# Side-chain replacements in a minibinder against a DinB-like protein

The target is a bacterial DinB-like domain-containing protein.

Target sequence: MSLPLVKHYCDILEITPSMLNTWLIEMPDDVIRQNEGGDTWRPIDIVGHLIHNEETDWLPRIQIIMGSGEDKNFEPFDRMAQFQRFKGFSLVELLNMFSSLRFRNVREIRKLNLTERDLEQEGIHPAFGRVTLRQLLAAYVVHDQTHIYQIARCVSYPLRDEVGPWNDYLKILNQN

Starting binder sequence: SELEEILTARGKKILEMLAEPAQYAKDTGDTKAYEFFKKNMELVAKEGNQRVWDFRLELLAAIQ

Here is the predicted structure of the unmutated complex.
């Protein structure tokens, strides 16, 4: 028996692969390889980042919290790993790596049959200190959304000088 | 060539990664997920062939 909250989060997490595929697969290559100015990431780098999270962040940290070991410290996450790891990969390759990892990870979370007591168990984040499994699962869901927004900024940015009088109105174009 | 082998090996690896959740979806009656992964396996295979072909065209252009 799964908690309704956990089922809801897992259902949301499973949507992200098809949403990203539908959104990005038809975009021109130059769009998915263009950032939002300065030293910012490109959409393809953001997908690579999501892959690295799926392998080294969310599920491993959940397993640390739920495991029997006494050491609840999370390993530091390498936020920049995607740049070297995925040189030469296409967006189709990265989206499908992400899709396969996300489905596997959500399946593993559902198998844990998490209880309300489990959600209060804690791990130690290298930057935030003590965090609960409840918080980690919510962060997992919201993390997708923050990177979806980041991609949306990248897609919008090339049109910043084309929107005319809408420039100051469209908040997504006013990132400092 | 070595580049063609790398592109082929990468594509095969990704197809293997997709085949597992595709089979799991089929076995559990999740038709939506099954169709999603099946379609994506087709896309990966199609793109792999195209990248090998594009590399061959680049070689021809370089020797002209």
């Amino acid at each position: 028996m799964s908690l309704p909250l956990v089922k809801h989060y897992c259902d949301i997490l499973e949507i992200t692969p098809s949403m990203l595929n539908t959104w990005l697969i038809e975009m021109p290559d130059d769009v998915i390889r263009q950032n939002e100015g300065g030293d910012t990431w490109r959409p393809i780098d953001i997908v690579g980042h999501l892959i690295h999270n799926e392998e080294t962040d969310w599920l491993p940290r959940i397993q640390i919290i739920m495991g029997s070991g006494e050491d609840k410290n999370f390993e530091p996450f390498d936020r920049m790993a995607q740049f070297q790891r995925f040189k030469g990969f296409s967006l189709v390759e990265l989206l499908n790596m992400f899709s396969s990892l996300r489905f596997r990870n959500v399946r593993e979370i559902r198998k844990l049959n998490l209880t309300e007591r489990d959600l209060e168990q804690e791990g130690i984040h290298p930057a935030f200190g003590r965090v609960t499994l409840r918080q980690l699962l919510a962060a997992y869901v919201v993390h997708d959304q923050t990177h979806i927004y980041q991609i949306a900024r990248c897609v919008s940015y090339p049109l910043r000088d084309e929107v005319g009088p809408w420039n100051d109105y469209l908040k997504i174009l006013n990132q400092n | 060539s070595e580049l063609e082998e790398i592109l082929t090996a990468r594509g095969k690896k990704i197809l293997e990664m997709l085949a597992e959740p595709a089979q799991y979806a089929k076995d559990t009656g999740d038709t939506k997920a099954y169709e999603f992964f099946k379609k994506n396996m087709e896309l990966v295979a199609k793109e792999g062939n195209q990248r090998v072909w594009d590399f061959r065209l680049e070689l021809l252009a370089a020797i002209q």

All structures and outcomes here came from computational prediction, and no binding was measured.

## Step 1: Ile14→Arg

Ile14, in the binder's first helix, rested against the target's Glu93 and Met97. With arginine there, the design was a far poorer predicted binder. No reliable pose emerged, perhaps because a long, charged side chain fit badly where a compact hydrophobic one had covered Met97.

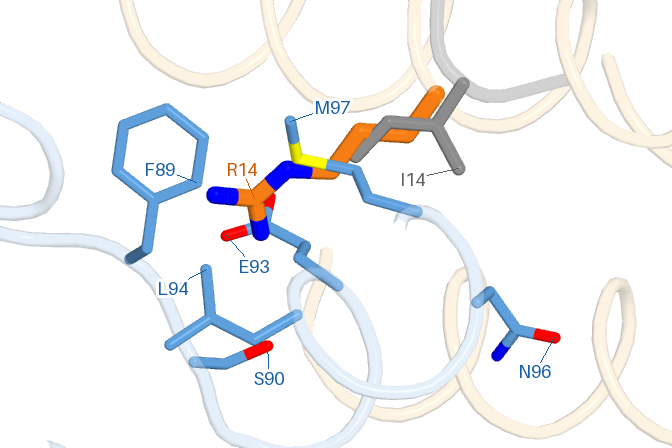
Ile14→Arg overlaid on the earlier pose near target Glu93, Asn96 and Met97, with the old side chain gray, the new one orange and target residues blue. The close-ups each come from a single predicted structure, whose polar contacts are dashed; the text counts only contacts that most of the models share.

## Step 2: Pro21→Asp

Further along that helix, Pro21 touched the target's Ser100. Its replacement was computed to be favorable and became the baseline. Asp21 hydrogen-bonded to Ser100, lay against Phe103 and formed a salt bridge with Arg104. The binder's Glu20 switched from Arg107 to Arg104, while its Met17 left Met97 and Leu101 and made a backbone hydrogen bond to Arg104. The acid probably suited this basic patch, and removing proline may also have steadied the helix.

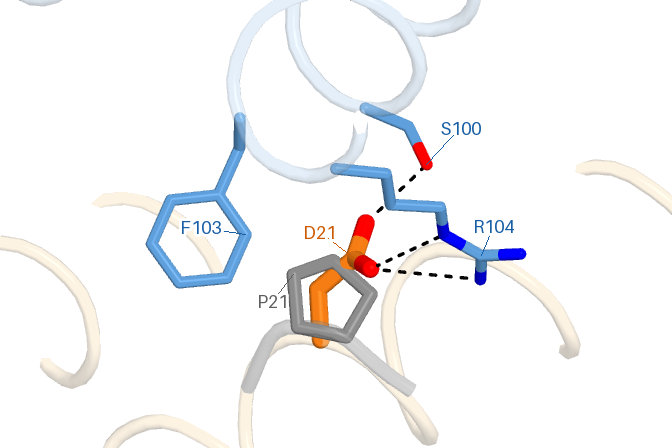
Pro21→Asp with target Ser100, Phe103 and Arg104.

## Step 3: Glu20→Asp

The binder's Glu20 now paired with the target's Arg104. Shortening it left predicted binding essentially unchanged, and the baseline stood. Asp20 only grazed Arg104, suggesting that this salt bridge was dispensable.

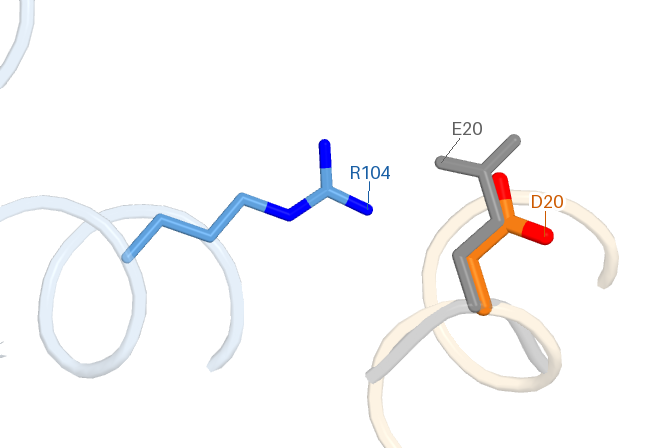
Glu20→Asp with target Arg104.

## Step 4: Phe36→Tyr

Phe36, in the binder's second helix, sat against the target's Pro17, Ser18, Asn21 and Ser99. Tyrosine was computed to be neutral and was not kept. It hydrogen-bonded to Asn21 and Ser99, but the Pro17 contact disappeared, as did the bond from binder Asn40 to Asn21. Gains and losses may have canceled.

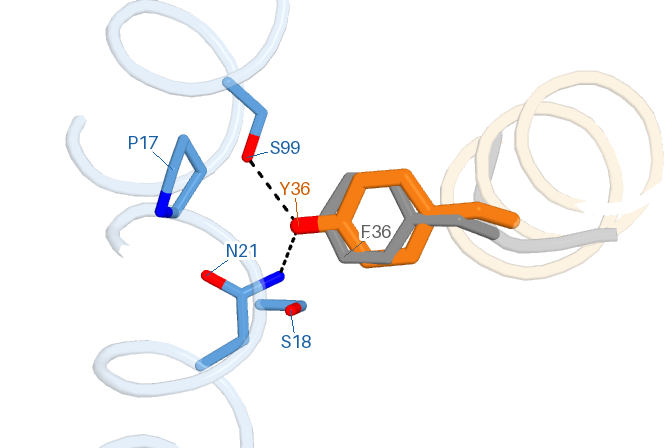
Phe36→Tyr with target Pro17, Ser18, Asn21 and Ser99.

## Step 5: Gly11→Lys

Gly11, in the first helix, had no consistent contact with the target. Lysine gave a better predicted binder, which became the baseline. Lys11 made no lasting contact either, although binder Arg51 gained a salt bridge with target Asp29. The benefit may have been indirect, since lysine favors a helix more than glycine does.

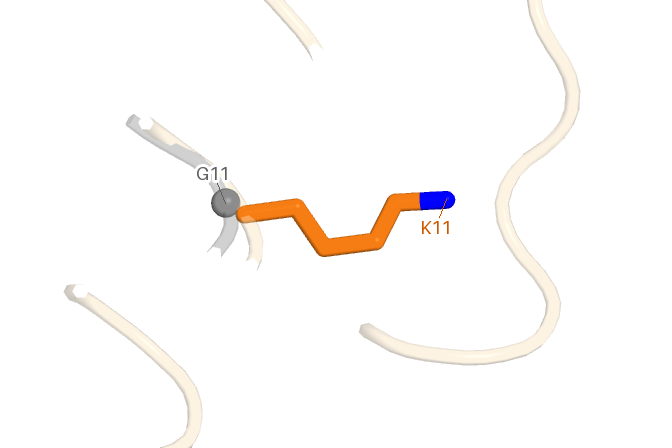
Close-up of Gly11→Lys, with no target residue near enough to draw.

## Step 6: Glu20→Arg and Phe36→Tyr

This step altered both the binder's acid facing Arg104 and its ring beside the target's Pro17, Ser18, Asn21 and Ser99. The pair was computed to be strongly unfavorable, and no dependable pose was found. Tyrosine alone had been tolerated, so suspicion fell on the charge reversal.

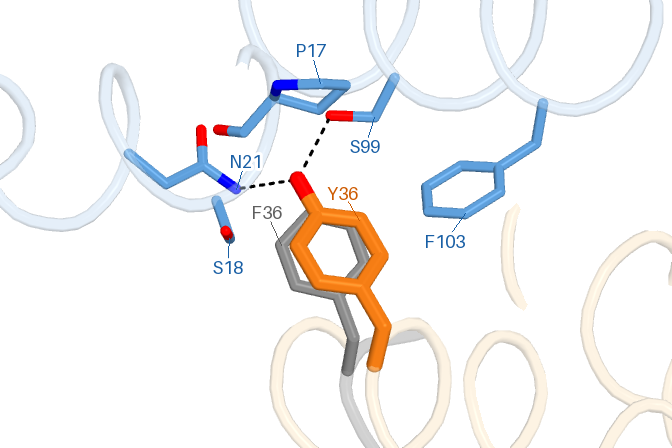
Phe36→Tyr with target Pro17, Ser18, Asn21, Ser99 and Phe103.

## Step 7: Met17→Pro

The binder's Met17 hydrogen-bonded to the target's Arg104 through its backbone. Proline made a poorer predicted binder and was dropped. That bond survived, but binder Asp21 and Tyr24 both lost contact with target Phe103. Lacking an amide hydrogen, proline may have distorted the helix carrying them.

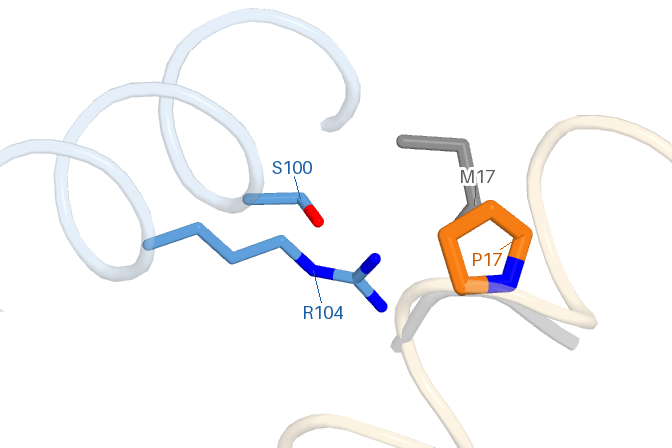
Met17→Pro with target Ser100 and Arg104.

## Step 8: Glu20→Arg

Here the binder's Glu20, partner of the target's Arg104, was replaced on its own. The result was a much poorer predicted binder, with no trustworthy pose. This replacement was therefore enough to account for step 6. Since aspartate had been tolerated with little contact, repulsion from Arg104 was a likelier cause than the missing salt bridge.

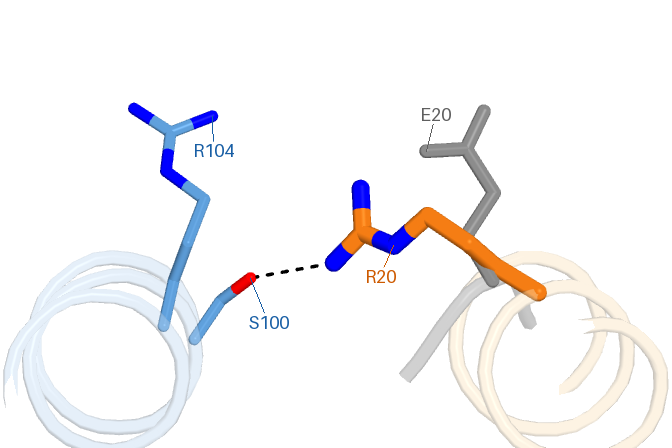
Glu20→Arg with target Ser100 and Arg104.

## Step 9: Arg10→Ser and Asp54→Tyr

The binder's Arg10 hydrogen-bonded to the backbone of target Gly88, lay against Phe89 and formed a salt bridge with Glu93. Asp54, in the third helix, had no regular partner on the target. Together, the replacements were computed to be highly unfavorable, leaving the pose uncertain. Serine lacks arginine's reach and charge, a plausible cause, but neither replacement was tried alone.

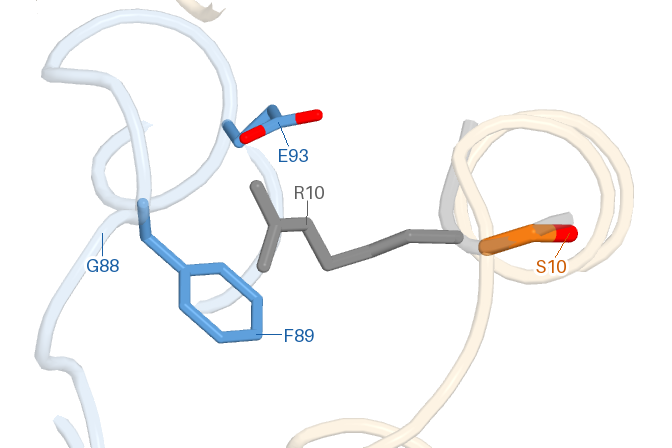
Arg10→Ser with target Gly88, Phe89 and Glu93.

## Step 10: Ala25→Lys and Phe37→Leu

Ala25, in the first helix, just brushed the target's Phe103, while Phe37, in the second, pressed against Ser99 and Phe103. This variant was a far poorer predicted binder and could not be placed reliably. Crowding by lysine or loss of the aromatic ring could have been responsible.

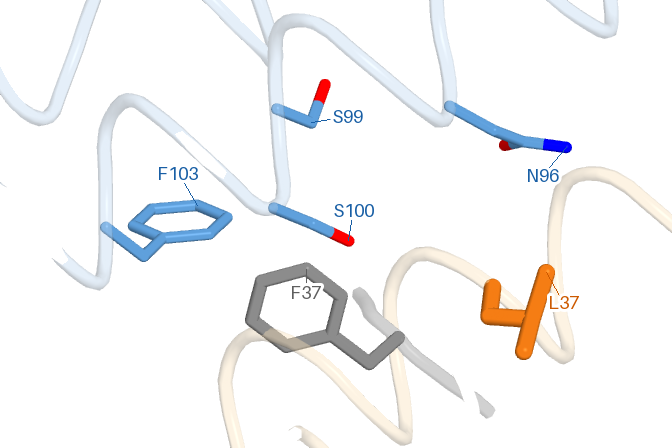
Phe37→Leu with target Asn96, Ser99, Ser100 and Phe103.

## Step 11: Glu58→Lys

Glu58, in the binder's third helix, formed a salt bridge with the target's Arg33 and touched Lys87. Reversing its charge was computed to be favorable, giving a new baseline. Lys58 had no stable target contact, and binder Arg51 lost its bridge to Asp29, but binder Lys11 gained one to Glu93. A shift toward that pairing may have helped, though the contacts did not fully explain the gain.

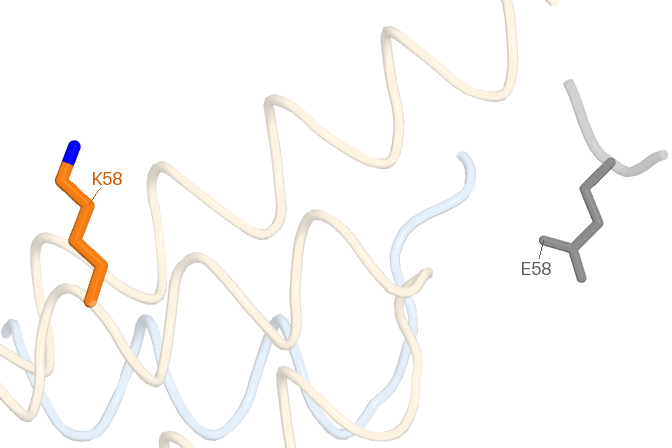
Glu58→Lys with the old binder overlaid on the new pose and no target residue near enough to draw.

## Step 12: Leu18→Trp and Phe37→Met

The binder's Leu18 rested on the target's Asn96, and its Phe37 on Phe103. Replacing both produced a much poorer predicted binder without a credible pose. Tryptophan may have been too bulky, or methionine a weak substitute for a flat ring; their effects were not separated.

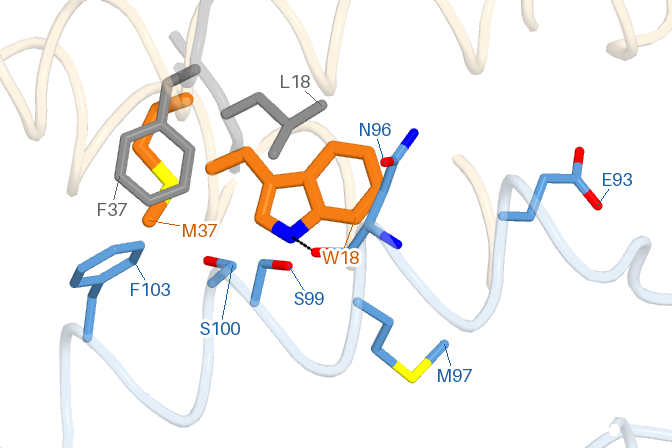
Leu18→Trp and Phe37→Met with target Glu93, Asn96, Met97, Ser99, Ser100 and Phe103.

## Step 13: Phe36→Tyr

In the current baseline, binder Phe36 still touched the target's Pro17, Ser18, Asn21 and Ser99. Tyrosine again made no appreciable difference to predicted binding, so phenylalanine stayed. The exchange of contacts from step 4 recurred, and binder Met17 also met target Ser100. Extra hydrogen bonds here apparently brought no net benefit.

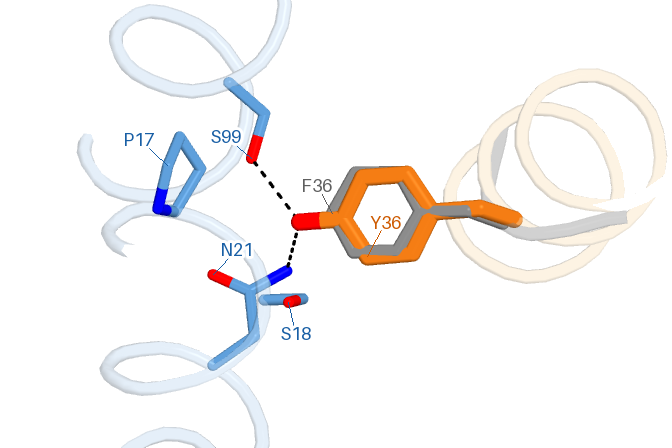
Phe36→Tyr with target Pro17, Ser18, Asn21 and Ser99.

## Step 14: Phe37→Leu

The binder's Phe37, lying against the target's Ser99 and Phe103, was now replaced alone. Leucine was computed to be strongly unfavorable, and the pose became unreliable. Hydrophobicity alone seemed insufficient: Phe103 probably needed a broad aromatic partner, a reading consistent with steps 10 and 12.

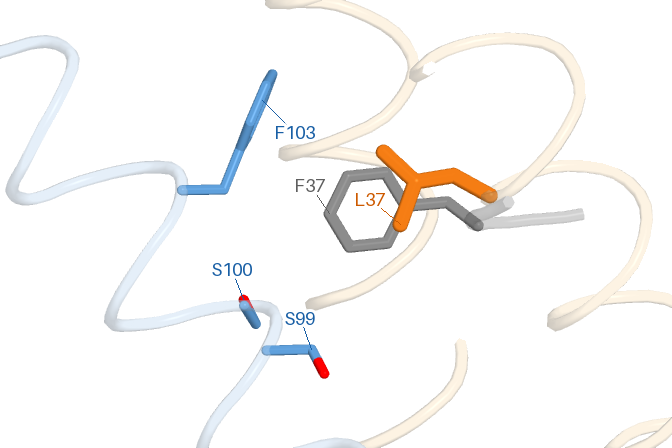
Phe37→Leu overlaid on the earlier pose, with target Ser99, Ser100 and Phe103.

## Step 15: Phe36→Ala and Asn40→His

The binder's Phe36 covered the patch around target Ser18 and Ser99, and one turn away its Asn40 hydrogen-bonded to Asn21 and Asn96. The double replacement was a far poorer predicted binder, with no convincing pose. Alanine may have left a gap and histidine may have disrupted the hydrogen bonds, but neither was tested singly.

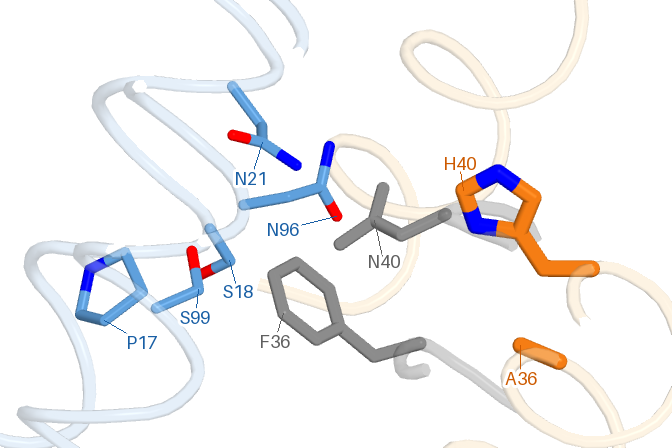
Phe36→Ala and Asn40→His overlaid on the earlier pose, with target Pro17, Ser18, Asn21, Asn96 and Ser99.

## Step 16: Leu7→Glu and Leu43→Ile

Leu7, in the first helix, made no persistent target contact, while Leu43, in the second, touched the target's Ile25. The pair was computed to be favorable and was carried forward. Ile43 reached both Ile25 and Val92, binder Met17 gained contact with Ser100, and Glu7 remained unengaged. Isoleucine's branching may have fit the hydrophobic patch better, although glutamate could also have contributed.

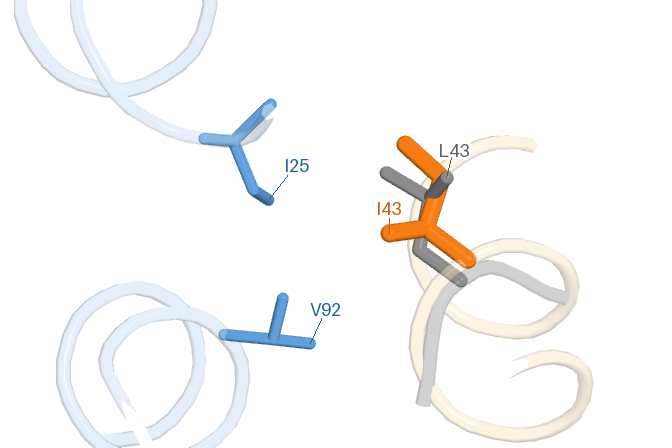
Leu43→Ile with target Ile25 and Val92.

## What the predictions favored

The best design combined Leu7→Glu, Gly11→Lys, Pro21→Asp, Leu43→Ile and Glu58→Lys. It was a far better predicted binder than the starting design, with a confidently modelled interface.

Final binder sequence: SELEEIETARKKKILEMLAEDAQYAKDTGDTKAYEFFKKNMEIVAKEGNQRVWDFRLKLLAAIQ

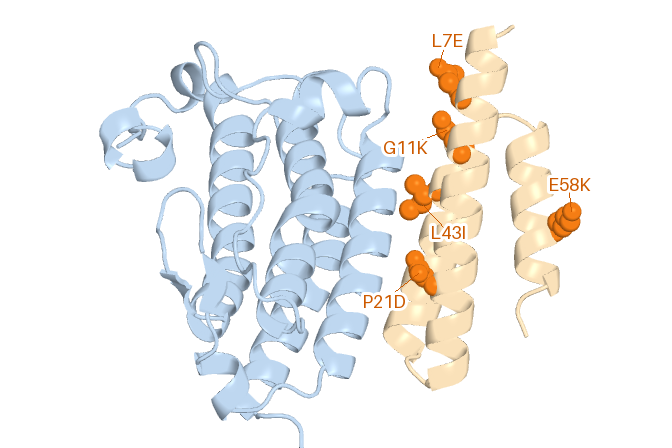
The final complex, with the target pale blue, the binder pale orange and the side chains that differ from the start as orange spheres.

The binder's first two helices carried the interface. Along the first, the predictions favored matching the target's charges: Arg10 and Lys11 by its Glu93, and Asp21, with an acid at position 20, by its Arg104. Between them, hydrophobic Ile14 covered the target's Met97 and Leu18 its Asn96.

Along the second helix, they favored phenylalanine at position 37 against the target's Phe103, and either phenylalanine or tyrosine at 36. The best design also retained Asn40 between the target's Asn21 and Asn96 and placed Ile43 against Ile25 and Val92, though neither residue's contribution was isolated.

The predictions argued against arginine at binder positions 14 and 20, proline at 17 or 21, glycine at 11 and leucine at 37. Position 58 was computed to do better with lysine than glutamate despite losing a salt bridge, so a contact was worth keeping only when it suited the interface as a whole.